Designing a minibinder for a bacterial SnoaL-like protein

The binder covers a largely hydrophobic surface on a bacterial SnoaL-like domain-containing protein, formed by a strand, one face of a helix and neighbouring loops. The binder itself has 70 residues in three helices. All structures and outcomes here are computed rather than measured, and each effect comes from comparing predicted interfaces.

Target sequence: MATGNVRTEGVESVAHRLIEAWNRHDARAFAAVFAADAEFTNVFGMQATGRDKIEQFHAPIFEKMFKHSHLSAESVRNRLVRPDVATLDLRWSMTGALDPMGNEGPRRRGLISVVATRDHDEWLIATMHNMELGDDQMAKSQEKLQEHK

Starting binder: MSDDEKFSQEMIDRIVEAAEEKLEELEEAGKDTEEGKKYVVEKFMYMAEVFPADEEDVEKAKKRLRKLLE

On the binder's first helix, Phe7 rests against target Lys53, Gln56 and Phe57, while Met11 and Ile15 meet target Met46. On its second, Lys43, Phe44 and Met47 gather around target Phe44, Tyr46 reaches the target's loops, and Val50 and Phe51 touch target Pro60. Each candidate is made from, and compared with, the best design so far, called the baseline.

Candidate 1 carries Y46R and V50N. Binder Tyr46 touches target Met65, Asp99 and Pro100, and binder Val50 touches target Pro60, Ile61, Lys64 and Met65. Would you expect a stronger or weaker binder?

Result: Weaker, by prediction, so the starting design remains the baseline. The candidate cannot be placed reliably on the target. Charged and polar side chains probably suit these methionine, proline and isoleucine surfaces less well.

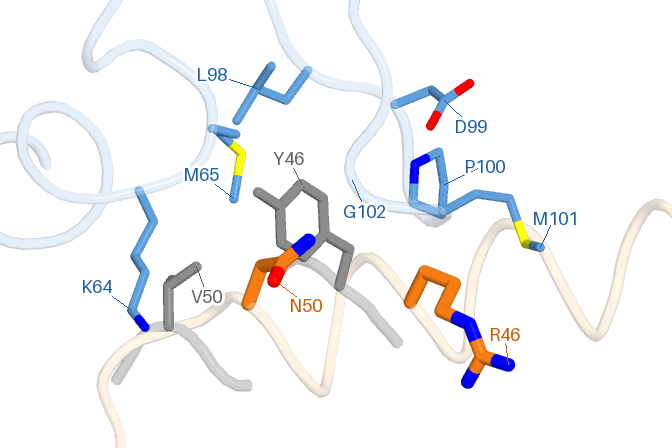
Y46R and V50N, with old side chains gray, new ones orange and target residues blue, including Lys64, Met65 and Pro100. Here and below, any dashes link polar atoms that lie close in one sampled model; the discussion ignores those that don't recur across predictions.

Candidate 2 combines F7W and F44H. Binder Phe7 lies against target Lys53, Gln56 and Phe57, while binder Phe44 meets the target's own Phe44. If we introduce both, does predicted binding go down?

Result: Yes, it is predicted to drop, and no trustworthy pose emerges. Tryptophan may be too bulky beside the target helix, or histidine too polar a partner for phenylalanine.

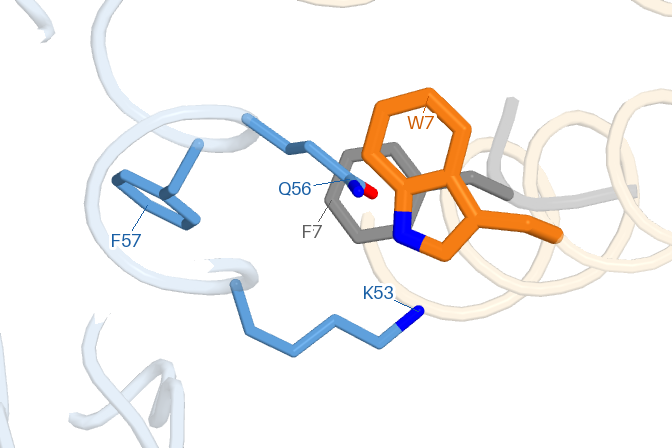
F7W overlaid on the earlier design's pose, beside target Lys53, Gln56 and Phe57.

Candidate 3 pairs A18Q with Y46F. Binder Ala18 only grazes target Met46, and binder Tyr46 contacts target Met65, Asp99 and Pro100. Does the pair reduce modelled binding?

Result: Yes, modelled binding is reduced, and the new contacts are uncertain. The lost tyrosine hydroxyl could matter, but so could the extra length and polarity of glutamine.

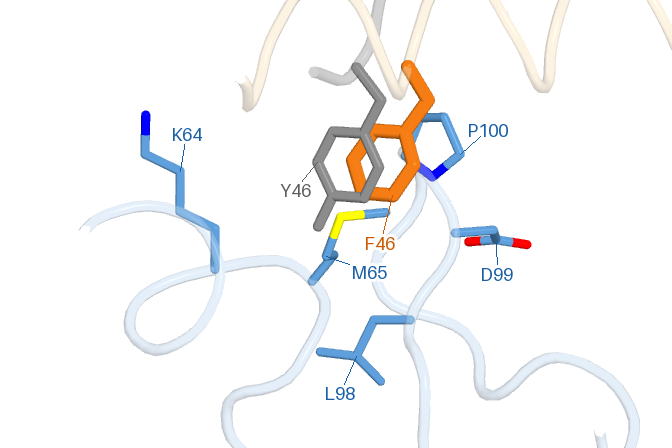
Y46F beside target Lys64, Met65, Leu98, Asp99 and Pro100.

Candidate 4 makes Y46W and P52A. Binder Tyr46 again starts against target Met65, Asp99 and Pro100, while Pro52, in a binder loop, has no lasting target contact. Would you predict a stronger or weaker binder?

Result: Much stronger, by prediction, and both substitutions enter the baseline. Trp46 keeps the tyrosine's partners and adds target Lys64 and Leu98, while Ala52 stays out of the interface. Binder Arg14 now hydrogen-bonds to the backbone of target Phe44 and lies against target Gly45 and Met46. Binder Lys43 loses target Phe44, and binder Phe51 loses target Pro60. The broader indole ring plausibly bridges the target's loops better, although a contribution from P52A cannot be excluded.

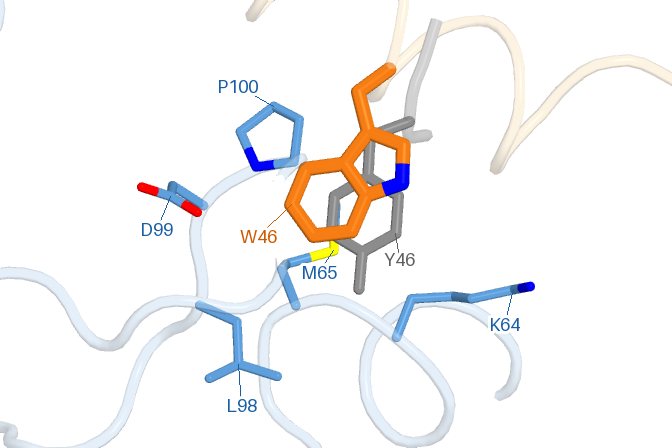
Y46W among target Lys64, Met65, Leu98, Asp99 and Pro100.

Candidate 5 introduces F7D and W46K. Binder Phe7 now touches target Ala48 as well as Lys53, Gln56 and Phe57, and binder Trp46 spans the loops bearing target Met65 and Pro100. With these substitutions, does predicted binding go down?

Result: Yes, predicted binding drops sharply, with no dependable placement. Pairing aspartate with target Lys53 and lysine with target Asp99 looks attractive, but exposed charges probably cannot repay the loss of aromatic packing.

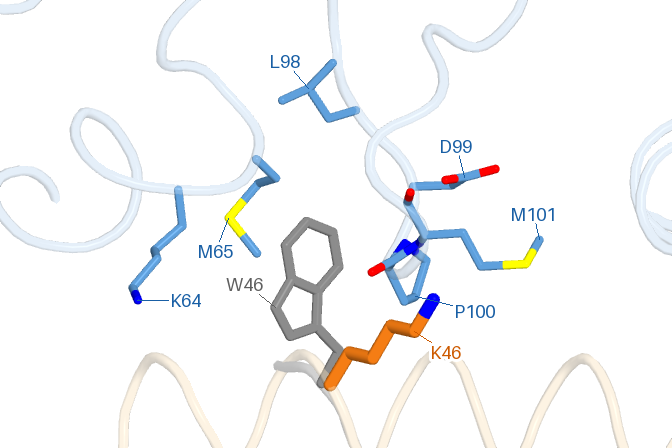
W46K overlaid on the earlier design's pose, near target Met65, Asp99 and Pro100.

Candidate 6 carries M11Q and R14Y. Binder Met11 contacts target Met46 and Phe57, while binder Arg14 bonds to the backbone of target Phe44 and touches target Gly45 and Met46. Do the substitutions reduce computed binding?

Result: No, computed binding roughly holds, and the baseline is unchanged. Gln11 keeps methionine's partners and hydrogen-bonds to the backbone of target Gln47. Tyr14 rests on target Met46 and Gln47 without arginine's hydrogen bond, and binder Ala18 settles against target Phe44. Gains and losses may cancel.

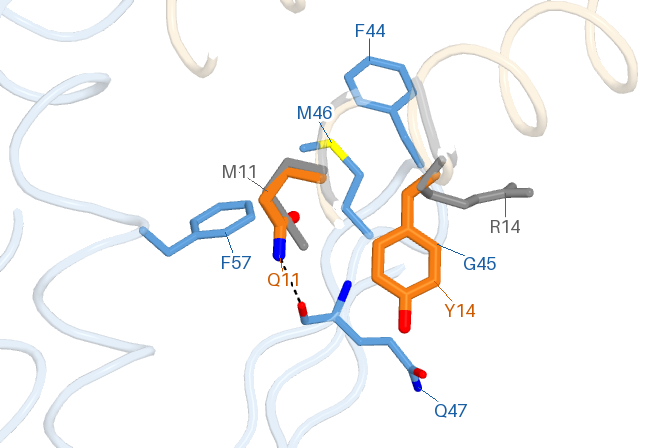
R14Y and M11Q beside target Phe44, Gly45, Met46, Gln47 and Phe57.

Candidate 7 combines A29M and M47Q. Binder Ala29 lies outside the interface, whereas binder Met47 touches target Phe44 and Met46. Would you expect the result to be a stronger or weaker binder?

Result: Much weaker, as modelled. Gln47 keeps target Phe44 but loses target Met46, and Met29 finds no regular partner. A polar amide in this hydrophobic patch is the likelier cause, though the substitutions are not tested separately.

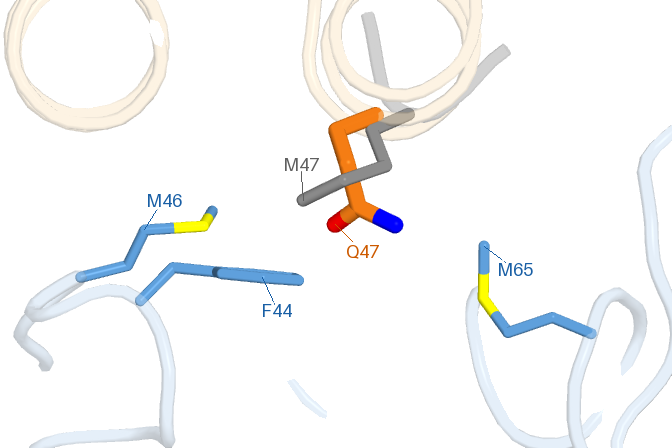
M47Q beside target Phe44, Met46 and Met65.

Candidate 8 makes F44W and W46N. Binder Phe44 meets target Phe44, and binder Trp46 covers target Lys64, Met65, Leu98, Asp99 and Pro100. If we introduce these, does predicted binding go down?

Result: Yes, it is predicted to fall steeply, and the binding arrangement is unresolved. Asparagine is probably too small and polar to span the loops, and a tryptophan at binder position 44 does not rescue the design.

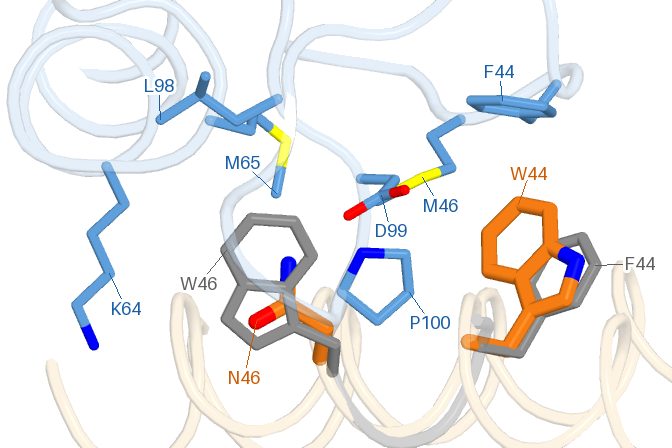
W46N and F44W near target Phe44, Met46, Met65 and Pro100.

Candidate 9 pairs D4E with A18E. Binder Asp4 forms a salt bridge with target Lys53, and binder Ala18 brushes target Phe44. Does this reduce modelled binding?

Result: Yes, it greatly reduces modelled binding, leaving no reliable pose. Since D4E preserves the charge, suspicion falls on the new carboxylate near target Phe44, though a longer side chain could also disturb the salt bridge.

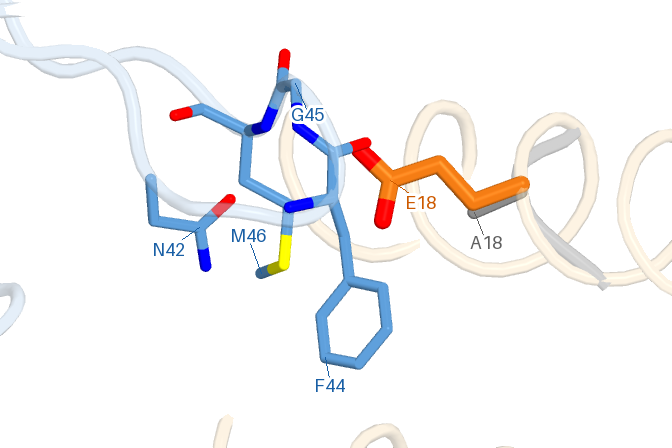
A18E overlaid on the earlier design's pose, near target Asn42, Phe44, Gly45 and Met46.

Candidate 10 places V58A and K67E in the binder's third helix, where neither original residue consistently touches the target. Would you predict a stronger or weaker binder?

Result: Stronger, as computed, and both substitutions join the baseline. Neither new residue engages the target, so the contacts do not explain the gain.

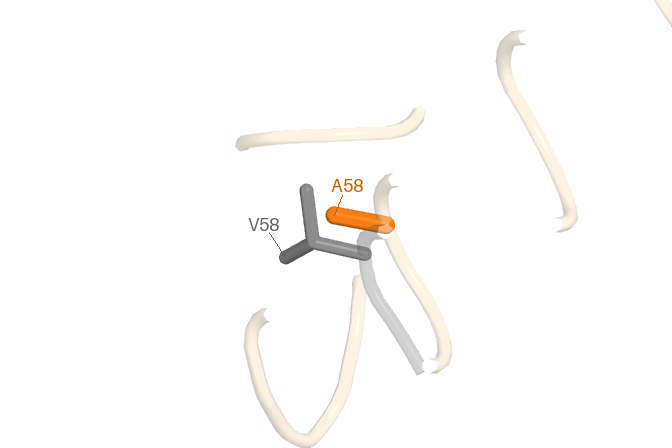
V58A, with no target residue close enough to be drawn.

Candidate 11 carries R14H and K43S. Binder Arg14 bonds to the backbone of target Phe44 and lies along target Gly45 and Met46, while binder Lys43 just reaches target Pro100. With both replaced, does predicted binding go down?

Result: Yes, predicted binding drops a long way. His14 touches target Met46 and Gln47 and bonds to the latter's backbone, while Ser43 still only skims target Pro100. The salt bridge from binder Asp3 to target Lys53 disappears. Histidine's hydrogen bond may be a poor substitute for arginine's, but candidate 6 loses arginine at little net cost, so K43S may share the blame.

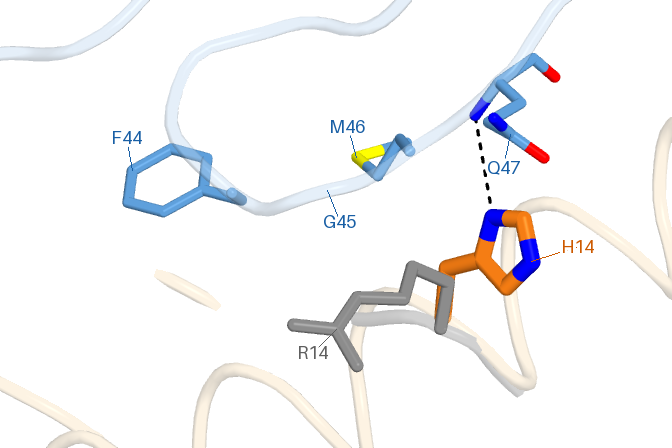
R14H beside target Phe44, Gly45, Met46 and Gln47.

Candidate 12 combines M11T and W46R. Binder Met11 rests on target Met46 and Phe57, and binder Trp46 bridges the target loops around Met65 and Pro100. Does the pair reduce computed binding?

Result: Yes, computed binding is far lower, and the binder's position is uncertain. Arginine probably cannot reproduce the indole's broad nonpolar face, and threonine may fall short of methionine's partners.

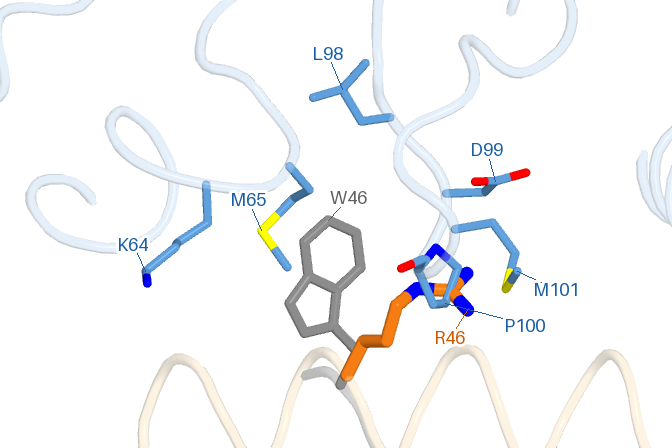
W46R overlaid on the earlier design's pose, near target Lys64, Met65, Leu98 and Pro100.

Candidate 13 makes V40I and F51L. Binder Val40 has no persistent target contact, while binder Phe51 now sits against target Met46, Phe57 and Ile61. Would you expect a stronger or weaker binder?

Result: Much weaker, by prediction. Leu51 keeps target Phe57 and Ile61 but loses Met46, and Ile40 remains outside the interface. Binder Lys43 and Val50 gain target Pro100 and Ile61 respectively, but binder Phe7 loses target Ala48 and Phe57, and binder Asp3 loses its salt bridge. The smaller leucine, or altered internal packing around Ile40, may shift how the binder sits.

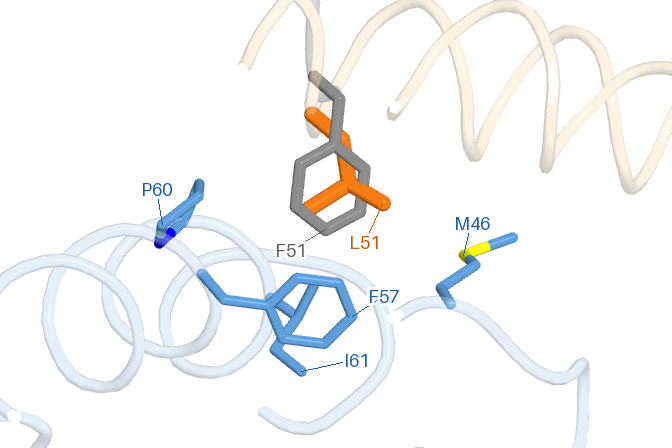
F51L beside target Met46, Phe57, Pro60 and Ile61.

Candidate 14 pairs M11F with E42L. Binder Met11 contacts target Met46 and Phe57, and binder Glu42 makes only glancing contact with target Pro100. If we introduce both, does predicted binding go down?

Result: Yes, it is predicted to drop greatly, and the binder adopts a different pose. Leu42 lies against target Asp99 and Pro100, but Phe11 has no stable partner. The rigid ring may not fit where flexible methionine does, or leucine may draw the binder toward the loop.

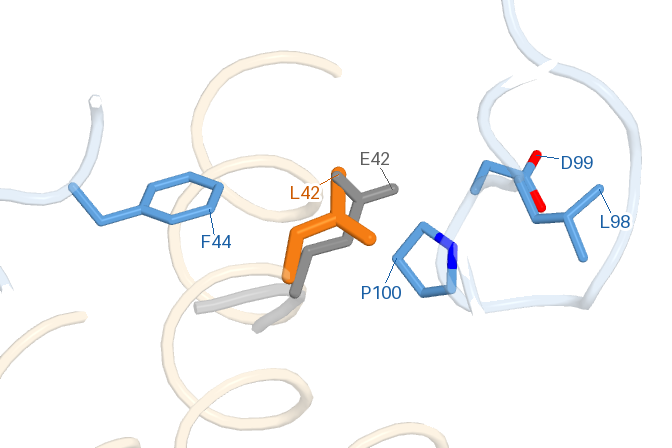
E42L near target Phe44, Leu98, Asp99 and Pro100, with the old binder overlaid on the new pose.

Candidate 15 carries M11Q and K43Y. Binder Met11 touches target Met46 and Phe57, and binder Lys43 scarcely reaches target Pro100. Do these substitutions reduce modelled binding?

Result: No, they increase modelled binding, and both enter the baseline. Gln11 again preserves the packing and bonds to the backbone of target Gln47. Tyr43 contacts target Phe44 and Pro100, and binder Tyr39 gains target Asp99. Unlike candidate 6, this design adds glutamine's hydrogen bond while keeping that of binder Arg14. The extra bond and the new ring may both help.

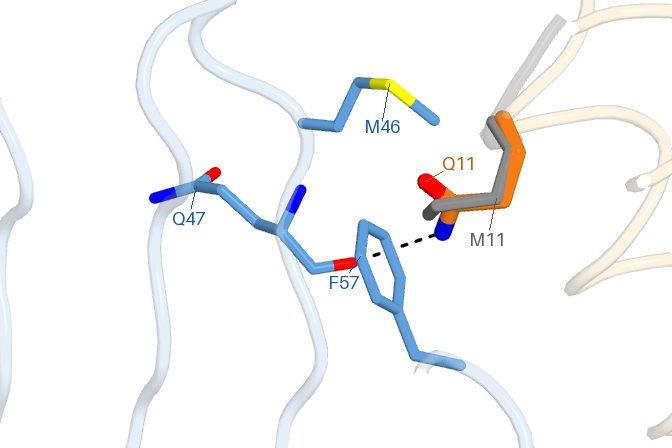
M11Q beside target Met46, Gln47 and Phe57.

Candidate 16 combines K22R and F44M. Binder Lys22 has no regular target partner, and binder Phe44 touches target Phe44. Would you predict a stronger or weaker binder?

Result: Neither; predicted binding is comparable, and the baseline stands. Arg22 bonds to the backbone of target Val43 and touches target Phe44, which Met44 also contacts. Binder Ala18 gains target Phe44, and binder Met47 gains target Met65. Why these additions bring no clear benefit is not evident from the contacts.

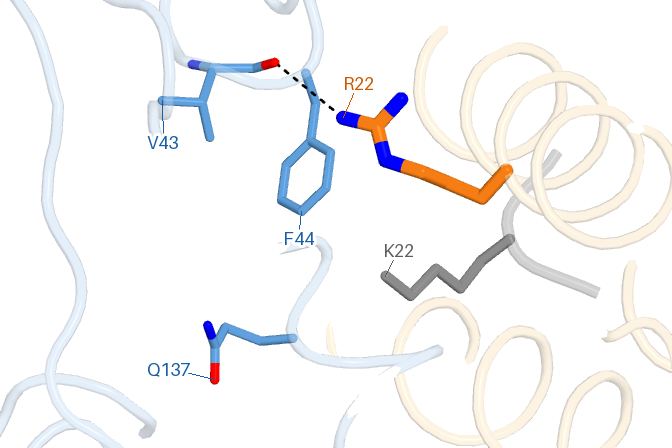
K22R beside target Val43, Phe44 and Gln137.

The best design overall is candidate 15, which carries M11Q, K43Y, Y46W, P52A, V58A and K67E. Its interface is modelled with confidence, and it is predicted to bind far better than the starting design.

Final binder: MSDDEKFSQEQIDRIVEAAEEKLEELEEAGKDTEEGKKYVVEYFMWMAEVFAADEEDAEKAKKRLRELLE

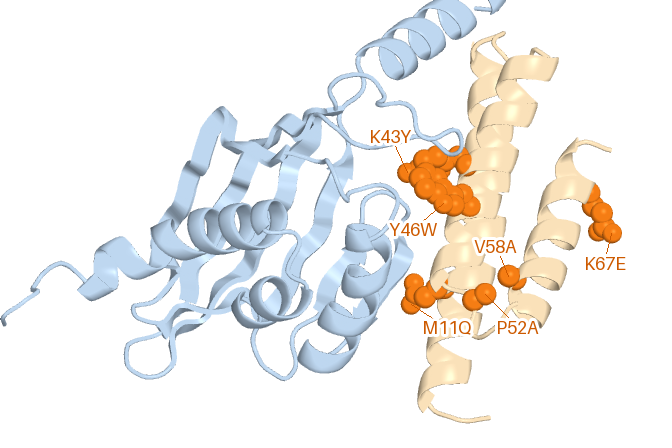
The whole final complex, with the target pale blue, the binder pale orange and side chains that differ from the start as orange spheres.

The predictions favor a hydrophobic interface edged with polar contacts, although paired substitutions leave each position's role an inference. On the binder's second helix, they favor Trp46 across the target loops bearing Met65 and Pro100, and Tyr43 against target Phe44 and Pro100. Binder Met47, Val50 and Phe51 supply further nonpolar packing, and binder position 44 appears to accept phenylalanine or methionine.

On the first helix, they favor Phe7 against the target helix, Ile15 on target Met46, and Asp3 and Asp4 paired with target Lys53. Binder Gln11 and Arg14 suit their sites by both packing and hydrogen-bonding to the target backbone. The predictions argue against charged or small polar residues at binder position 46, acids at 7 or 18, amides at 47 or 50, threonine or phenylalanine at 11, and a smaller side chain at 51.